A site made of beta strands and the short loops between them poses a mixed chemical problem. A binder has to satisfy exposed backbone groups, cover nonpolar side chains and accommodate nearby charges, all in one pose. Here the site belonged to sodium channel subunit beta-4, and the binder was a 126-residue nanobody. All structures and outcomes below were computed predictions, untested by experiment.

Target sequence: SNAEVSVGKATDIYAVNGTEILLPCTFSSAFGFEDLHFRWTYNSSDAFKILIEGTVKNEKSDPKVTLKDDDRITLVGSTKEKMNNISIVLRDLEFSDTGKYTCHVKNPKENNLQHHATIFLQVVDRLEE

Starting nanobody: QVQLQESGGGLVQPGGSLRLSCAASGFTLSDWNMYWVRQAPEKGLEWVSTILKDGGSTYYKDSVKGRFTVSRDNAKNTLYLQMNSLKPEDAAQYYCAKNRNPADDTVFSFNGPFYRGQGTQVTVSS

Computed backbone of the complex, before any changes:
């Protein structure tokens, strides 16, 4: 479907405590976009957080971050030339970062329909071989 | 004085429905992100749902998504949780909650300071 949000193969990610991890997210839009809004949220059994949010003015623009609540998070990607990449990097992972990370997109050109995709991140002390 | 008062709980059969209400006083509900949380006996508090002040974006714990709907009525200063297709694992004391400090309104954590009411009990039994 057009205007879908995708995390690719990254629906379940394991990462080592103290390292960093890429949380991928891309979106598509057959109608193009203007004033697109994006947001990453986090939840676990005992917490809910808005991690980062922002806007992309149009298909010639990169994202403008309007809210970021954690210095360990960096938006990494471009939305120019149909790249439509709003992935984030989370640095200095802690075990308490285990949980669900959801990438949300709302495109006004699609009557503000919202699309999302979720990654489960588990922070571990070592990766299994 | 900030006050939150939950109501609408009760006994329902599996598959049934309940609508919880949260009457707010001492603050304007629509200026705050609001949260529903629950606590089963001998368990910790659990996040259930969030509704944002930004025009009402909503978020749900996976196990309730599609069954629960959070909403608010700004004219009545009241938050609601419509709970459909209830399961035994949904039985709990339900609370509405808000952060104490608006500057921290993007993070809700049970280890941080927050306001809640006394709660309303939801019991699901066959």
């Amino acid at each position: 479907s057009n205007a879908e949000v995708s995390v690719g193969k990254a629906t379940d990610i394991y990462a080592v405590n103290g390292t960093e991890i890429l949380l991928p997210c891309t979106f598509s839009s057959a109608f193009g976009f203007e004033d697109l809004h994006f947001r990453w949220t986090y939840n676990s059994s005992d917490a809910f957080k808005i991690l980062i949010e922002g806007t992309v003015k149009n298909e010639k623009s990169d994202p403008k971050v309007t809210l970021k609540d954690d210095d360990r998070i960096t938006l990494v990607g471009s939305t120019k030339e149909k790249m439509n990449n709003i992935s984030i990097v989370l640095r200095d992972l802690e075990f308490s970062d285990t949980g669900k990370y959801t990438c949300h997109v709302k495109n006004p050109k699609e009557n503000n329909l919202q699309h999302h995709a979720t990654i489960f991140l588990q922070v571990v002390d070592r990766l299994e071989e | 004085q900030v006050q939150l008062q939950e109501s609408g709980g009760g006994l329902v059969q599996p598959g049934g429905s309940l609508r919880l209400s949260c009457a707010a006083s001492g603050f304007t509900l629509s200026d705050w992100n609001m949260y529903w949380v629950r606590q089963a006996p001998e368990k910790g508090l659990e996040w259930v749902s969030t509704i944002l002040k930004d025009g009402g974006s909503t978020y749900y714990k996976d196990s309730v998504k599609g069954r629960f709907t959070v909403s608010r009525d700004n004219a009545k200063n009241t938050l609601y949780l419509q709970m459909n297709s209830l399961k035994p694992e949904d039985a709990a004391q339900y609370y509405c909650a808000k952060n104490r400090n608006p500057a921290d309104d993007t993070v809700f954590s049970f280890n941080g300071p927050f306001y809640r009411g006394q709660g309303t009990q939801v019991t699901v039994s066959s």

Residues are numbered sequentially along each chain, not by an antibody convention. In the starting model, the binder's CDR3 loop made backbone hydrogen bonds with target Asp46, Phe48 and Ile50. CDR2 and framework Trp47 packed against the strands, while binder Asp54 and Asp62 formed salt bridges with target Arg39 and Lys100, respectively. Each mutant was made from, and compared with, the best design so far, called the incumbent.

The first swap, Thr50Ile, replaced a CDR2 threonine that rested against target Phe48. In its presence, predicted binding was greatly diminished. The mutant could not be placed on the target with confidence, so its contacts were unknown. Isoleucine adds bulk and removes a hydroxyl, and either change may have mattered.

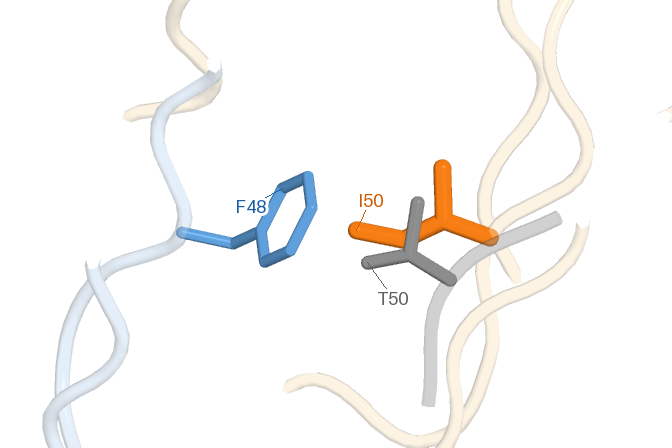
Thr50Ile beside target Phe48, with the old side chain in gray, the new one in orange and the target residue in blue. These views use one predicted model apiece and draw its polar contacts as dashes; only those that persist from model to model count as bonds in the text.

Thr50Gln offered target Phe48 a longer but still polar neighbor. When assessed for binding, this mutant was predicted to be far weaker than the incumbent. No reliable pose emerged, but polarity alone was apparently no substitute for threonine.

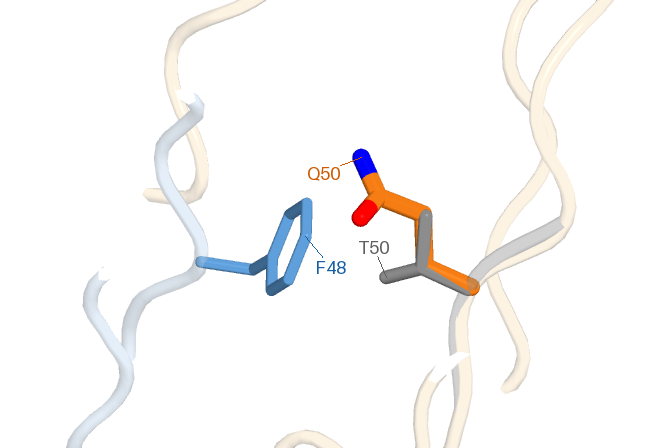
Thr50Gln near target Phe48, with the mutant laid onto the earlier design's pose.

Tyr59Lys changed a CDR2 tyrosine that hydrogen-bonded to target Arg39 and lay against Thr41, Phe48 and His104. The binder bearing it fell far short of the incumbent in the predictions, and its placement was uncertain. Losing the broad ring was a plausible cause, perhaps compounded by a positive charge near target Arg39.

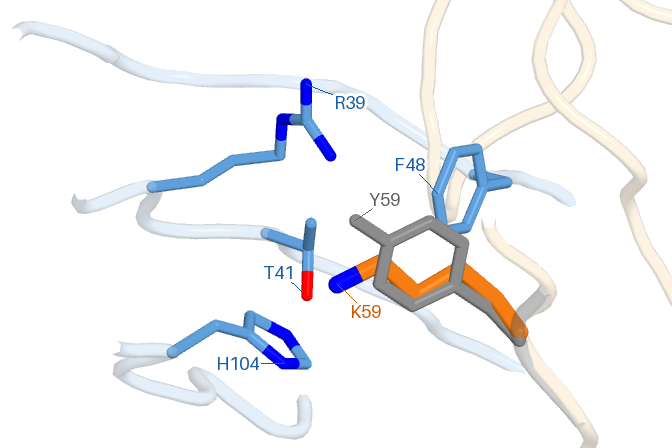
Tyr59Lys laid onto the earlier design's pose, with target Arg39, Thr41, Phe48 and His104.

Thr50Trp put the largest side chain where threonine had touched target Phe48. Applied to this binder, the swap was predicted to be highly detrimental. The model settled on no trustworthy arrangement. Aromatic rings can stack favorably, but only if there is room, which this position probably lacked.

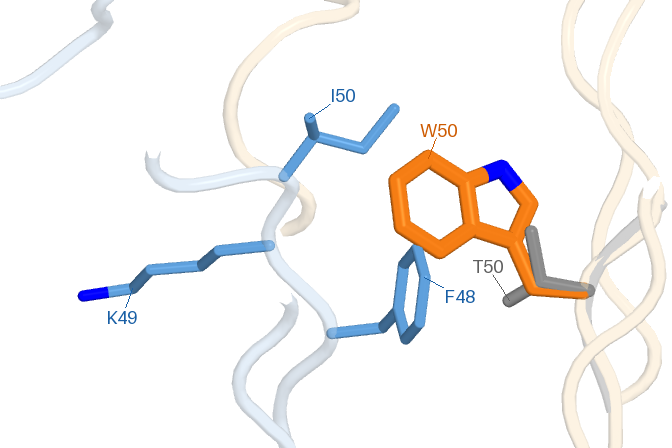
Thr50Trp laid onto the earlier design's pose, with target Phe48, Lys49 and Ile50.

Leu52Trp enlarged the CDR2 leucine that packed against target Ile50. With tryptophan present, modelled binding appeared sharply reduced. There was no dependable pose to inspect, though a rigid indole might well fit poorly where two aliphatic side chains had met.

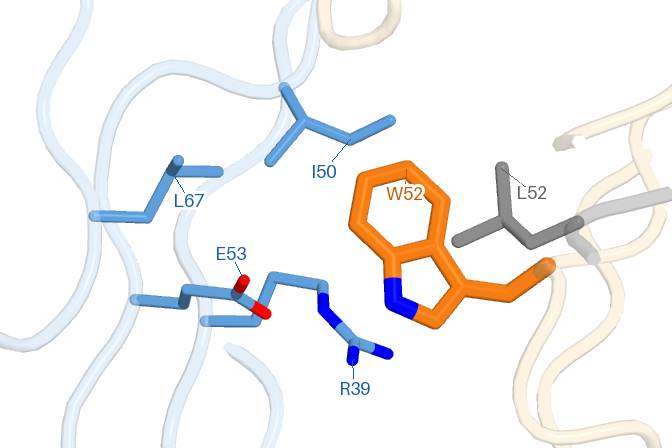
Leu52Trp with target Arg39, Ile50, Glu53 and Leu67.

Thr50Val kept the shape of the threonine next to target Phe48 while exchanging its hydroxyl for a methyl group. The mutant was predicted to bind less strongly than the incumbent, a milder loss than with the earlier swaps here. Its pose was again uncertain. Since valine and threonine are nearly the same size, the comparison suggested that both compactness and the hydroxyl mattered, although the contact with Phe48 did not explain the hydroxyl's role.

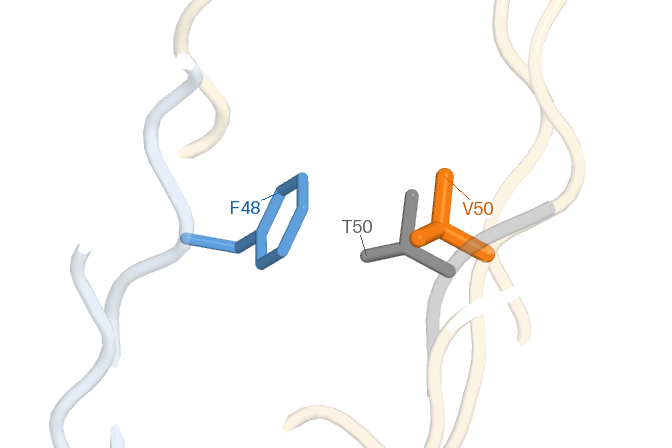
Thr50Val beside target Phe48.

Thr50Tyr replaced the same neighbor of target Phe48 with a residue carrying its hydroxyl on a ring. This binder was computed to underperform the incumbent by a wide margin. It had no credible placement, and a hydroxyl held so far from the backbone presumably could not stand in for threonine's.

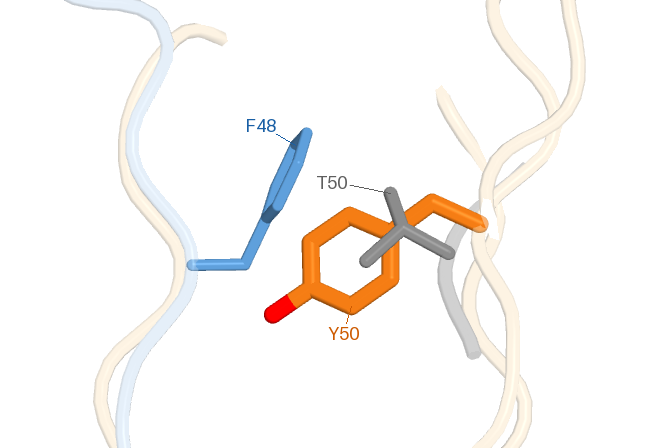
Thr50Tyr beside target Phe48.

Ser109Thr added a methyl group to a CDR3 serine that only grazed target Asp46 and Ala47. The swap was predicted to be beneficial for binding, and the mutant became the incumbent. Thr109 packed against target Ala47, so the methyl may have filled a small gap. Its branched side chain may also have steadied the loop.

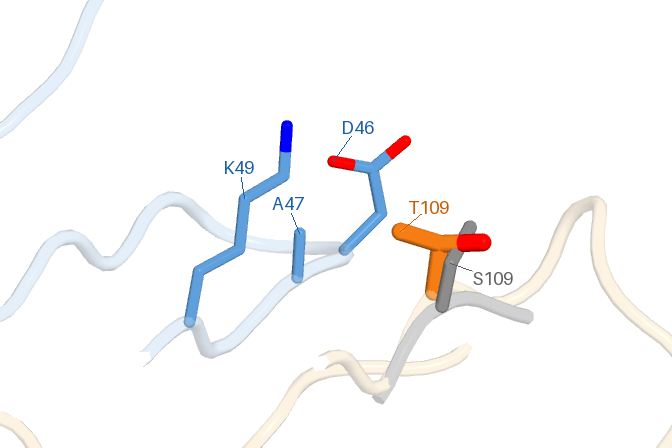
Ser109Thr with target Asp46, Ala47 and Lys49.

With Thr109 carried forward, Tyr59Val shortened the residue that spanned target Arg39, Thr41, Phe48 and His104. In its presence, computed binding fell steeply, and the complex could not be modelled reliably. Valine is nonpolar, but it probably lacked the necessary reach, and its side chain cannot form a hydrogen bond.

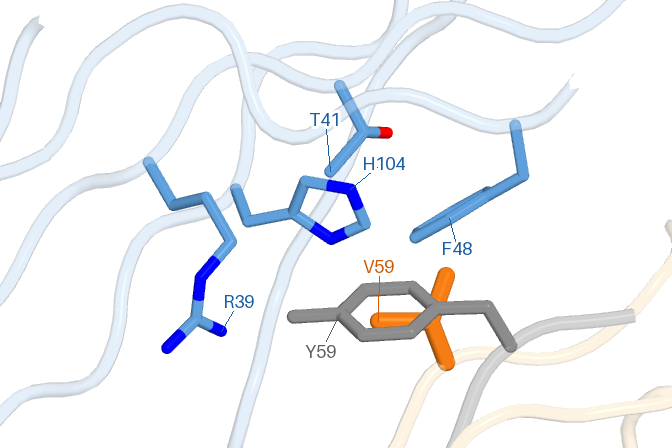
Tyr59Val with target Arg39, Thr41, Phe48 and His104.

Thr50Ile was then tried in the Thr109 background, again altering the contact with target Phe48. On assessment, its predicted binding was much weaker than the incumbent's. The pose remained unresolved, suggesting that the CDR3 change had not relaxed the demands on binder position 50.

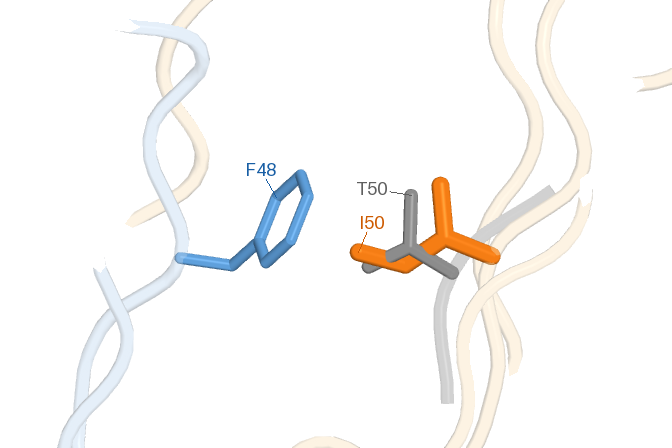
Thr50Ile and target Phe48.

Tyr59Asn substituted a small amide for the ring that bonded to target Arg39 and covered Thr41, Phe48 and His104. The binder bearing it was predicted to trail the incumbent badly, and no contacts could be assigned with confidence. Asparagine can form hydrogen bonds, but it was probably too short to span this patch.

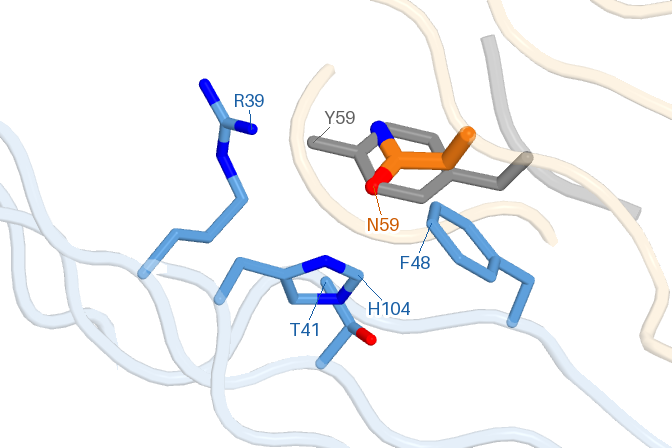
Tyr59Asn with target Arg39, Thr41, Phe48 and His104.

Thr106His altered a CDR3 residue that paired its backbone with target Ile50, packed against Ile50 and Leu67, and hydrogen-bonded to Asp69. Applied to the incumbent, it was predicted to help binding, and it was kept alongside Thr109. His106 preserved all those interactions and also packed against target Asp69, although binder Thr109 lost its contact with target Ala47. The imidazole probably covered more surface while still giving the carboxylate a partner.

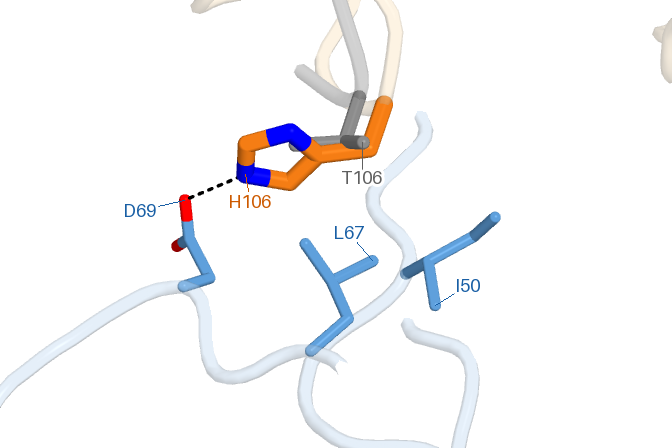
Thr106His with target Ile50, Leu67 and Asp69.

Phe110Arg replaced a CDR3 phenylalanine that, in the incumbent, simply lay against target Asp46. In the presence of arginine, predicted binding was enhanced, and this triple mutant became the incumbent. Arg110 kept the packing, formed a salt bridge with Asp46 and regained a backbone hydrogen bond to it that the starting design had shown. Elsewhere, binder Tyr35 now touched target Phe48, and binder Trp47 touched target Asp46. A cation likely suited the acidic loop better than a nonpolar ring had.

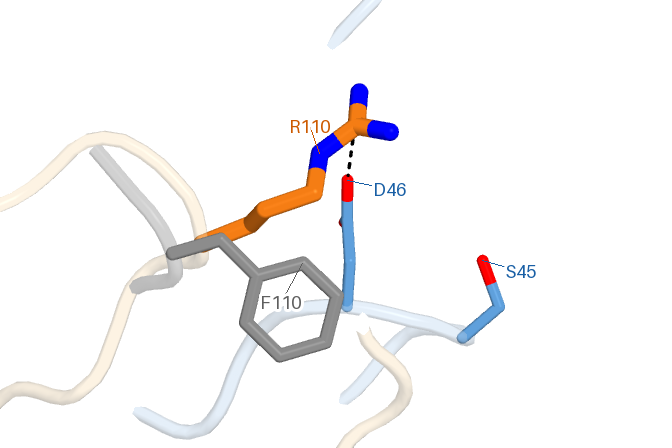
Phe110Arg with target Ser45 and Asp46.

Tyr59Gln placed a longer amide where tyrosine had bonded to target Arg39 and packed against Thr41, Phe48 and His104. This mutant was computed to bind less strongly than the incumbent and was set aside. Gln59 kept those packing partners and hydrogen-bonded to Thr41 and His104, while binder Ser57 gained a bond to target Gln114. The bond to Arg39 was gone, however, and the new polar contacts apparently did not repay its loss together with that of the ring.

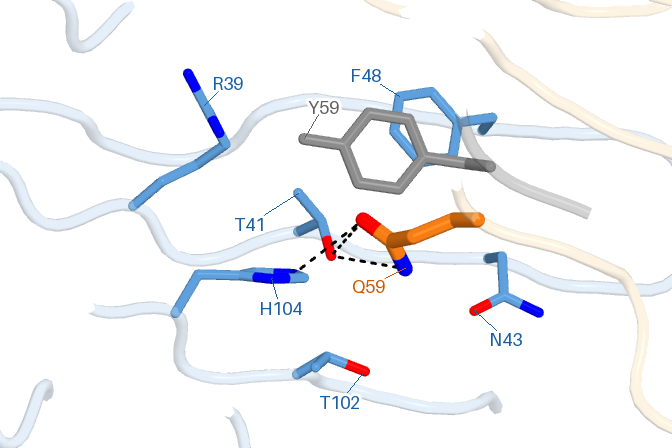
Tyr59Gln with target Arg39, Thr41, Asn43, Phe48, Thr102 and His104.

His106Leu removed the imidazole that lay against target Ile50, Leu67 and Asp69 and hydrogen-bonded to the aspartate. The binder bearing leucine greatly underperformed the incumbent in the predictions. Leu106 retained the packing and the backbone bond to Ile50, but the bond to Asp69 disappeared, as did the contact of binder Tyr35 with target Phe48. Covering a carboxylate without offering it a polar partner was the likely cost.

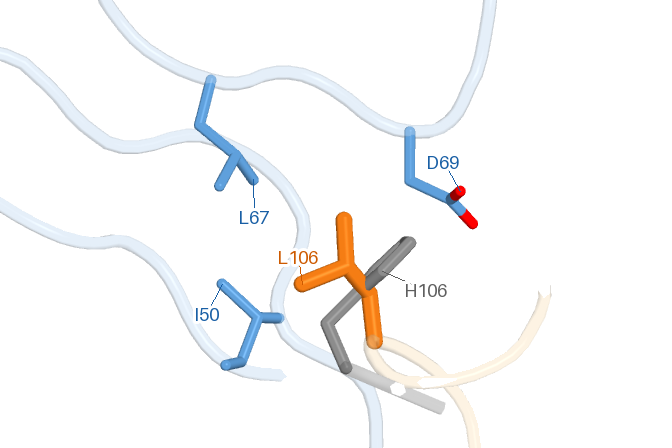
His106Leu with target Ile50, Leu67 and Asp69.

The best design overall therefore carried Ser109Thr, Thr106His and Phe110Arg. It was predicted to bind far better than the starting nanobody, and its confidently modelled interface once more included the contact between binder Thr109 and target Ala47.

Final nanobody: QVQLQESGGGLVQPGGSLRLSCAASGFTLSDWNMYWVRQAPEKGLEWVSTILKDGGSTYYKDSVKGRFTVSRDNAKNTLYLQMNSLKPEDAAQYYCAKNRNPADDHVFTRNGPFYRGQGTQVTVSS

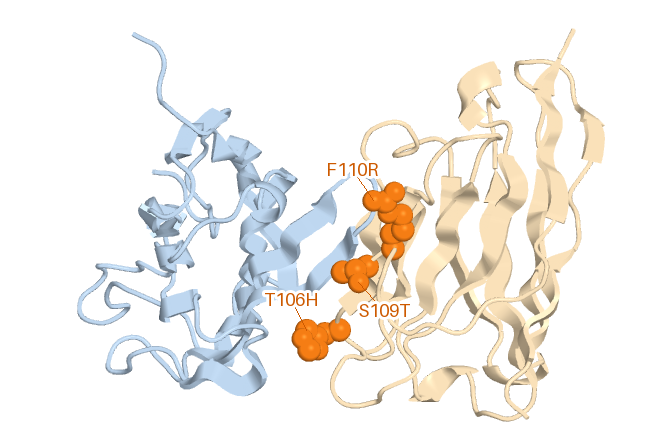
The whole final complex, with the target in pale blue, the binder in pale orange and the side chains that differ from the start as orange spheres.

Against this target, the predictions favored a CDR3 that paired its backbone with target Asp46, Phe48 and Ile50 while matching its side chains to the local chemistry. That meant a hydrogen-bonding histidine at binder position 106 for target Asp69, a threonine at 109 against target Ala47, and a positively charged arginine at 110 for target Asp46. At both acidic residues, the nonpolar partner fared worse. Binder Trp47 and the salt bridges from Asp54 and Asp62 also belonged to the modelled interface, but their importance was not tested.

In CDR2, the predictions favored keeping a small, hydroxyl-bearing Thr50 against target Phe48, an aliphatic Leu52 against target Ile50, and an aromatic Tyr59 that could cover target Thr41, Phe48 and His104 while bonding to Arg39. The changes to avoid were added bulk or a lost hydroxyl at binder position 50, tryptophan at 52, removal of the phenol ring at 59, and a side chain at 106 that covered Asp69 without hydrogen-bonding to it.